The starting design was an 83-residue helical minibinder directed against human Neuralized-like protein 4 (NEURL4).

Target sequence: TLEFLENHGKNILLSNGNRTATRVASYNQGIVVINQPLVPQLLVQVRIDFLNRQWTSSLVLGVITCAPERLNFPASACALKRAAWLLRGRGVFHNGLKICEKFGPNLDTCPEGTILGLRLDSSGGLHLHVNGVDQGVAVPDVPQPCHALVDLYGQCEQVTIVNP

Starting design: SKEDLAKKLIELYKKALELVEKGASEEEIRKLLEEVVKIAEELGDEYLIDFAKLALEAFEKGDLDDLRYYIELALLYAEELLE

Predicted starting complex, target first:
């Protein structure tokens, strides 16, 4: 069963059988990771449950290539550097660089109820799904193994893993 | 104005990189980075605050590679905000 890993950001409280993550303080320290690596047959989906409009930025979605079980998570996903490929706002980022200016929707404007999905294709391409619709390849060749990552950043205070 | 503060922040970050490259005193660099944190907090933008605090933290640890990294991320982000 897909769950959020027990190792997570300091401001996260896990509930609902570790399928729901809530950021209970501040705007950061909200990184969570899915407990199984991505494989081509696996679609990891999360629903945005609660947003706090006090903040202007929102969740970051992506993948991490280092072993997540004992990683000391930074305050925000951008500090993961070479270990991560991140979808944030309108862009795709790796090691601090925007490698794609616009891909898919602007994550900072996704409303509550949006279902966001990640999967690898057979070539190692990372796909984003939005409300069930494949947006195409965000990153063409992600090193494996990798795990799906969500940073409950800024506006995003709660997400829940949902089945396809 | 918020635009004036953002421009000041960019100026201070560029100055910090210069000071690091020429081996300026730790006190001079720390003072500048502390001002950066203050301005970022006044602006209230989550990423500006994060990058500023991460830069200061990297400096306090003596991690110059991380210091440069976070300053460069902050500059890219701040310049996009002004556009």

Every structure and effect described here came from computed predictions of the interface, not from measurement.

The binder met the target through helices 3 and 4. On helix 3, E46, Y47, I49 and D50 gathered around an aromatic loop patch formed by target Y27, W55 and Y153, while F51 rested against target C78. On helix 4, Y69, Y70 and L73 lay across target A79, K81, N95 and G96, flanked by salt bridges from D66 to target K81 and from E80 to target K98.

## Design 1: position 80

The mutation E to D at position 80 shortened the side chain paired with target K98. It was predicted to be neutral and was not kept. Aspartate still formed the salt bridge, suggesting that either length could reach.

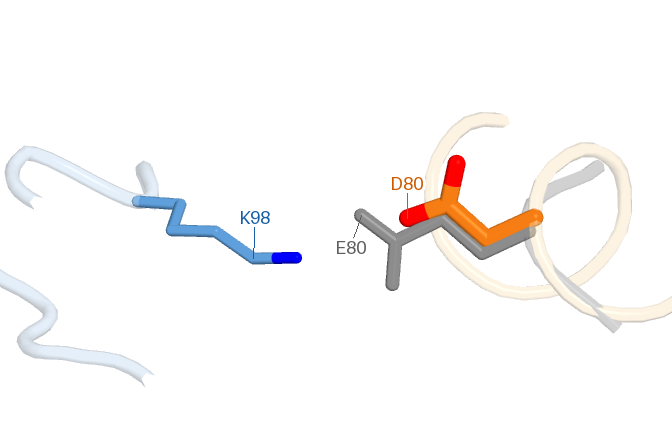
E to D at position 80 beside target K98, with the old side chain gray, the new one orange and the target blue. These views use one predicted model apiece and draw its polar contacts as dashes; only those that persist from model to model count as bonds in the text.

## Design 2: position 46

E to L at position 46 replaced a glutamate that lay against target Y27, W55 and Y153 and hydrogen-bonded to target T56. This design was predicted to bind far better and became the best design so far.

Leucine gave up the T56 bonds but kept the aromatic contacts and a backbone hydrogen bond to target Y153. Elsewhere, binder Y77 gained a hydrogen bond to target R88. The patch probably favored leucine because it could be covered without the cost of stripping water from a charge.

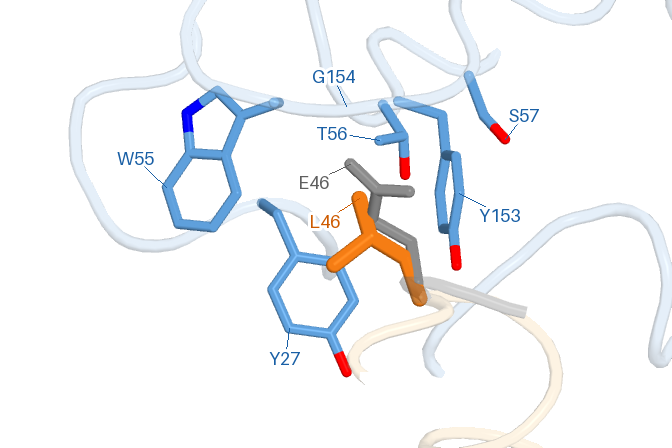
E to L at position 46, among target Y27, W55, T56 and Y153.

## Design 3: along helix 3

This design combined Y to E at position 47, D to H at 50, F to M at 51 and L to M at 54. Y47 had contacted target C78, R88 and Y153, and D50 had hydrogen-bonded to target Y27, N28 and Y153. F51 had covered target C78 and A79, with L54 grazing the latter.

The set was predicted to be deleterious and was dropped. The binder sat differently, and none of the new residues held a stable contact. The original side chains probably helped to seat helix 3, though their roles could not be separated.

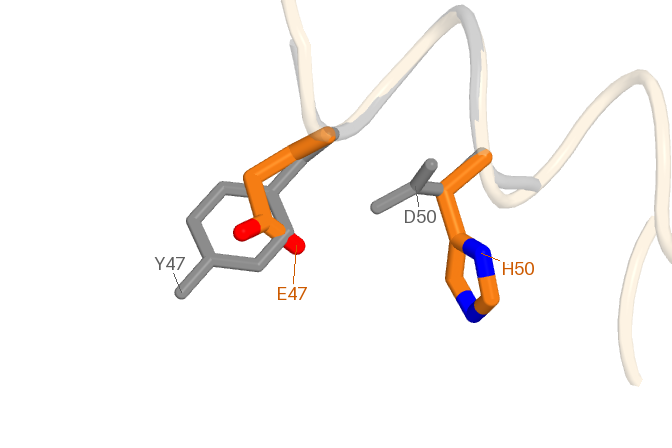
Y to E at position 47 and D to H at 50, with the old binder overlaid on the new pose.

## Design 4: positions 46, 47, 66 and 69

The mutations were L to N at position 46, Y to W at 47, D to A at 66 and Y to V at 69. L46 and Y47 had adjoined the aromatic patch, D66 had paired with target K81, and Y69 had lain against target K81, N95 and G96.

Predicted binding was far worse, and the design was discarded. N46 no longer touched target W55, A66 could not form the salt bridge, and V69 retained only target G96. These losses may have outweighed the wider reach of W47, which extended to target V60 and S76.

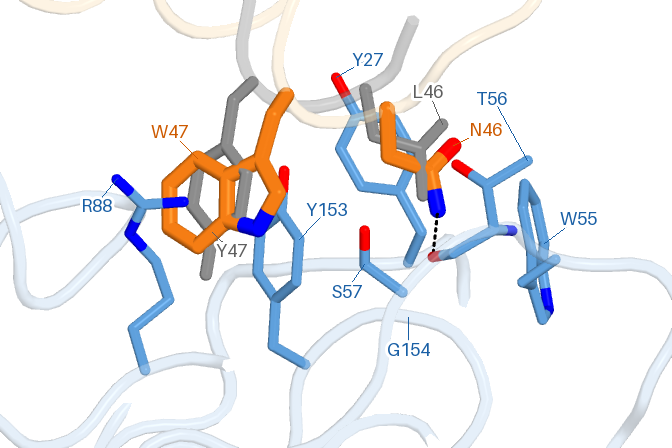
Y to W at position 47 and L to N at 46, with target Y27, W55, R88 and Y153.

## Design 5: positions 51, 58, 61, 72 and 76

F to Y at position 51 came with A to E at 58, K to R at 61, E to Q at 72 and L to M at 76. Among the old residues, only F51, against target C78 and A79, and L76, just reaching target G96, had made contact.

The combination was predicted to be beneficial, and all five mutations were carried forward. Y51 stayed against target C78 and added a hydrogen bond to target R88, while the other four had no lasting contact. The new hydroxyl was a plausible contributor, but it was not tested alone.

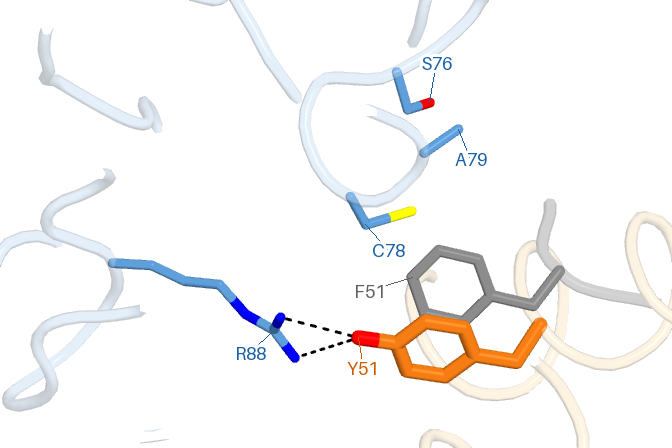
F to Y at position 51, near target S76, C78, A79 and R88.

## Design 6: positions 20 and 72

V to L at position 20 and Q to K at 72 altered residues with no stable target contact. Predicted binding was about the same, and the pair was not retained. Neither replacement engaged the target.

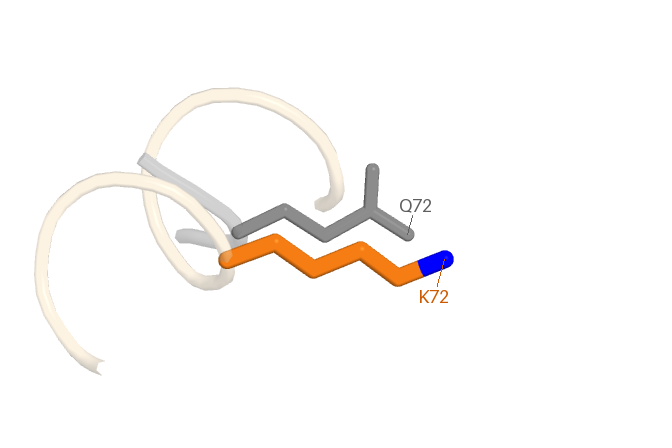
Q to K at position 72.

## Design 7: positions 72 and 79

Q to K at position 72 was next paired with E to K at 79, another site without a stable contact. The result was predicted to bind slightly better and became the best design so far. K72 only brushed target L97 and K79 stayed free, so the contacts did not readily explain the gain.

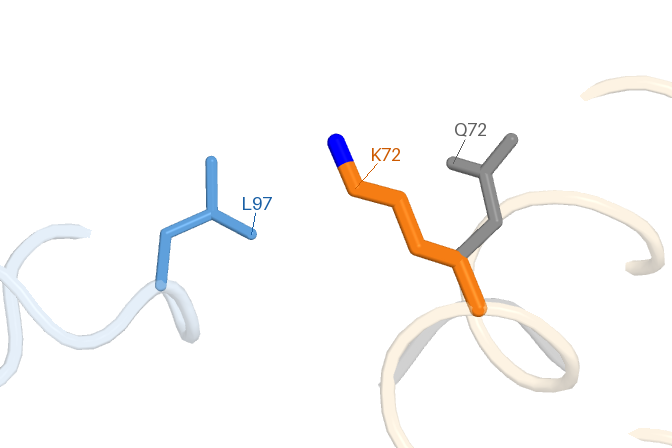
Q to K at position 72, beside target L97.

## Design 8: position 43

L to S at position 43 changed a helix 2 residue outside the interface. With a neutral predicted effect, it was set aside. Serine likewise found no partner on the target.

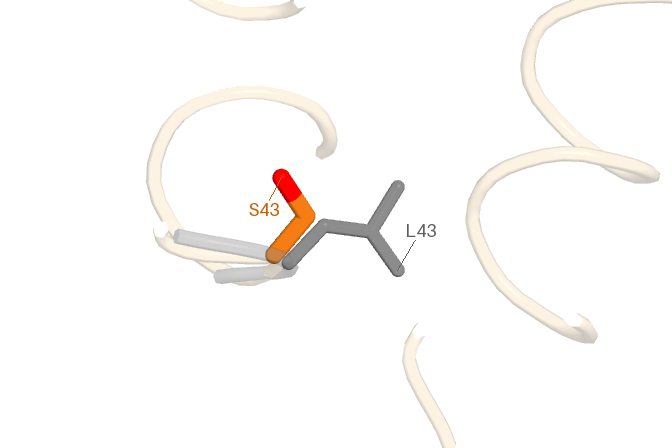
L to S at position 43.

## Design 9: positions 66 and 70

D to Y at position 66 and Y to L at 70 replaced two neighbors of target K81, the first salt-bridged to it and the second resting against it. This design was predicted to bind worse and was dropped.

Y66 touched target K81, G96 and L97, but L70 was disengaged, and binder Y47 and Y51 came away from target C78. Binder E58 took over the pairing with K81, so disturbed packing may have mattered alongside the loss of the original salt bridge.

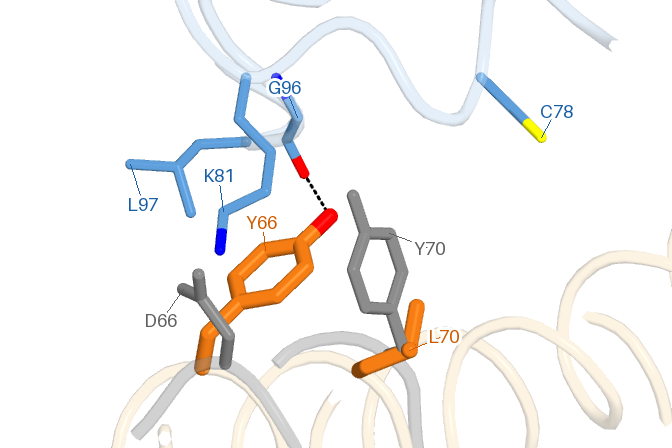
D to Y at position 66 and Y to L at 70, with target C78, K81, G96 and L97 and the old binder overlaid on the new pose.

## Design 10: positions 42 and 43

E to K at position 42 accompanied L to S at 43, both outside the interface. The pair was predicted to be neutral and was not adopted. Neither new residue engaged the target, although binder M76 settled against target L97.

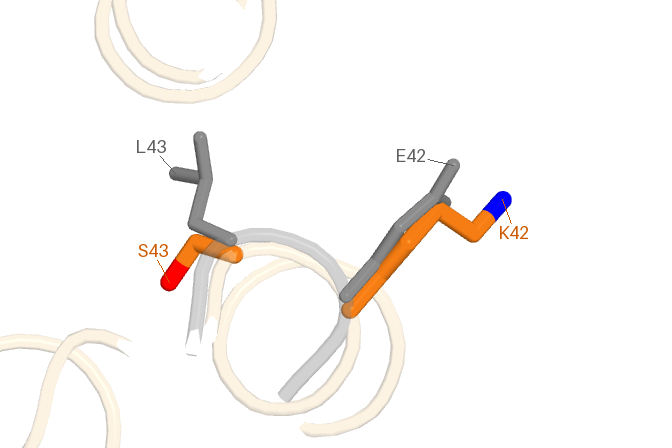
E to K at position 42 and L to S at 43.

## Design 11: positions 43 and 76

Here L to S at position 43 was joined by M to L at 76, which restored the starting residue. Neither outgoing side chain had held a stable contact. The mutations were predicted to be slightly beneficial, and both were kept.

L76 lightly touched target L97, while S43 remained uninvolved. Since the serine alone had been neutral, leucine was the likelier cause, though so faint a contact explained little.

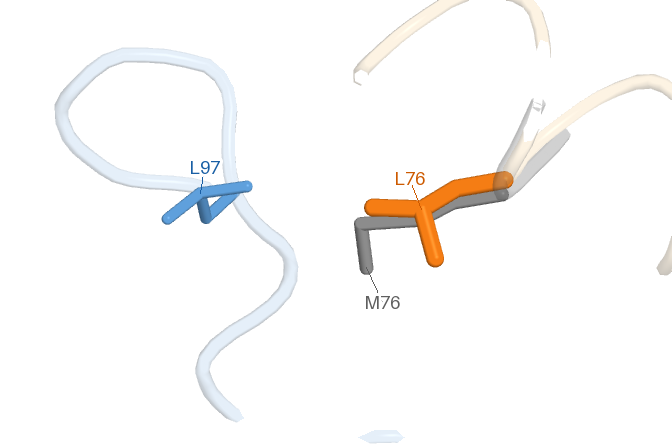
M to L at position 76, beside target L97.

## Design 12: along helix 2

V to I at position 36 and E to K at both 41 and 42 changed residues off the binding face. Predicted binding hardly moved, and none was kept. The new residues also lacked stable contacts, which probably explained why two charge reversals mattered so little.

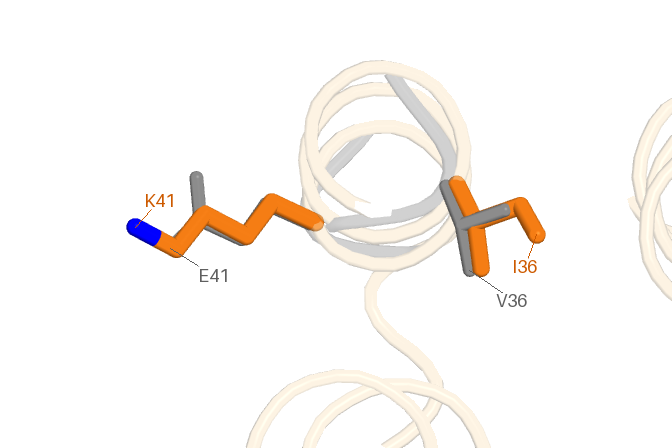
V to I at position 36 and E to K at 41.

## Design 13: position 46

L to Y at position 46 replaced the leucine that sat against target Y27, W55 and Y153 and made backbone hydrogen bonds to target T56 and Y153. The design was predicted to bind far worse, so leucine stayed.

Tyrosine touched the same aromatics and also target G154, but the T56 bond disappeared, as did contacts from binder Y47 to target S57 and from binder D50 to target C78. The ring was probably too bulky to let helix 3 sit closely.

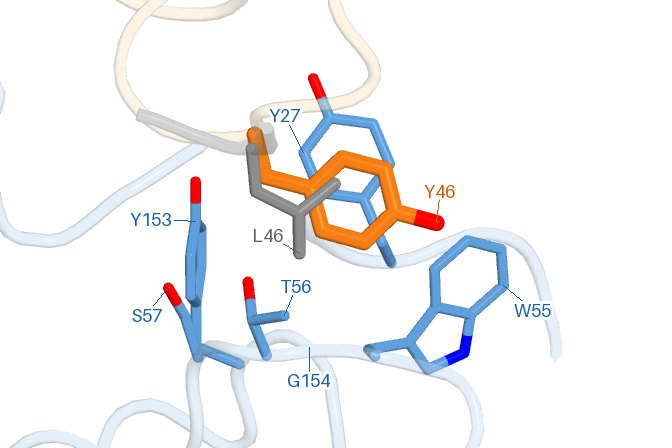
L to Y at position 46, among target Y27, W55, T56, Y153 and G154.

## Design 14: positions 42, 43 and 73

The mutations were E to K at position 42, S to T at 43 and L to M at 73. Only L73 had touched the target, at G96 and L97. The set was predicted to be neutral and was not carried forward. M73 kept target L97 while binder Y69 picked up both G96 and L97, possibly compensating.

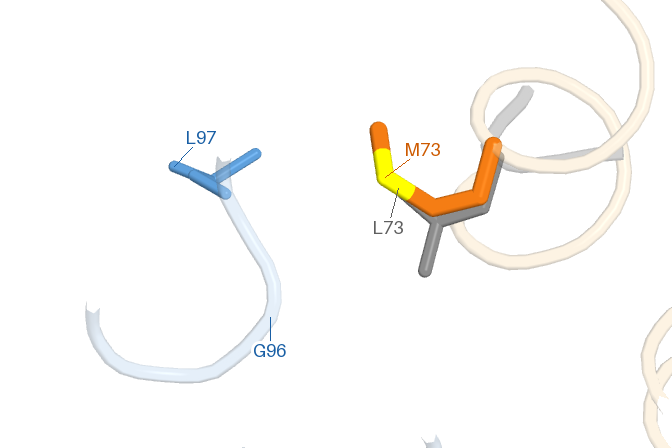
L to M at position 73, with target G96 and L97.

## Design 15: positions 46 and 51

L to M at position 46 and Y to K at 51 replaced the leucine in the aromatic patch and the tyrosine that contacted target C78 and R88. Together they were predicted to be strongly deleterious and were rejected. The binder could not be placed reliably, so no contacts could explain the loss or assign it to either mutation.

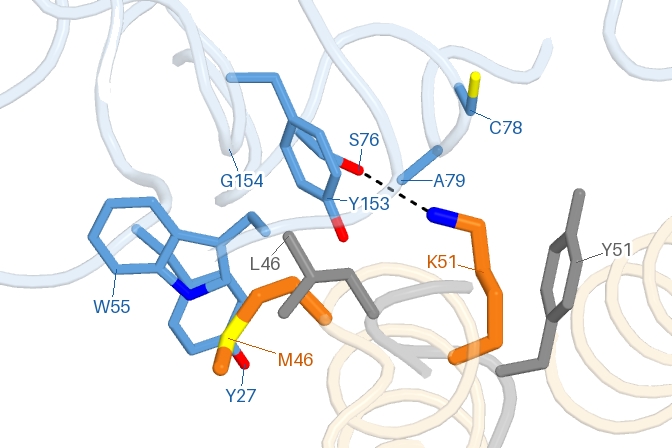
L to M at position 46 and Y to K at 51, with target Y27, W55, C78 and Y153.

## The final design and what the predictions favor

The best design overall was design 11: SKEDLAKKLIELYKKALELVEKGASEEEIRKLLEEVVKIAEESGDLYLIDYAKLALEEFERGDLDDLRYYIKLALLYAKELLE

It had a confidently modelled interface and was predicted to bind far better than the start, from which it differed by S43, L46, Y51, E58, R61, K72 and K79.

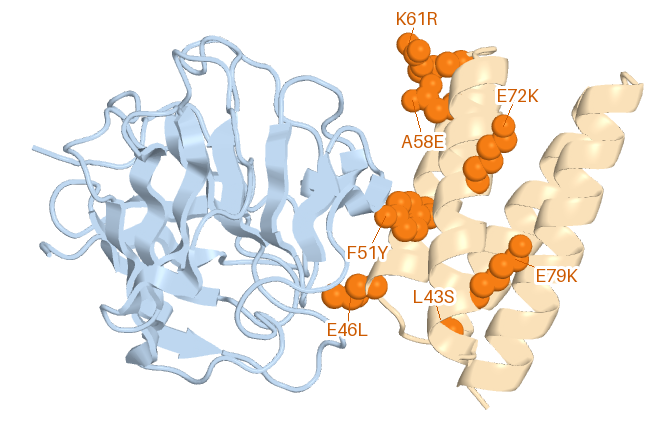
The final complex, with the target pale blue, the binder pale orange and side chains that differ from the start as orange spheres.

The predictions most clearly favored a medium-sized hydrophobic side chain, leucine, at binder position 46, facing target Y27, W55 and Y153. Around it they supported an aromatic Y47 against target R88 and Y153, a hydrogen-bonding D50 toward target Y27, S76 and Y153, and Y51 spanning target C78 and R88, although these three were changed only in combinations. On helix 4, the favored arrangement kept an acidic D66 and an aromatic Y69 at target K81, leucine or methionine at 73 against target L97, and either acidic residue at 80 opposite target K98.

The predictions argued against a negative charge or a bulky ring at position 46, and against replacing several of the main contact residues together. Mutations confined to sites away from the interface changed predicted binding little.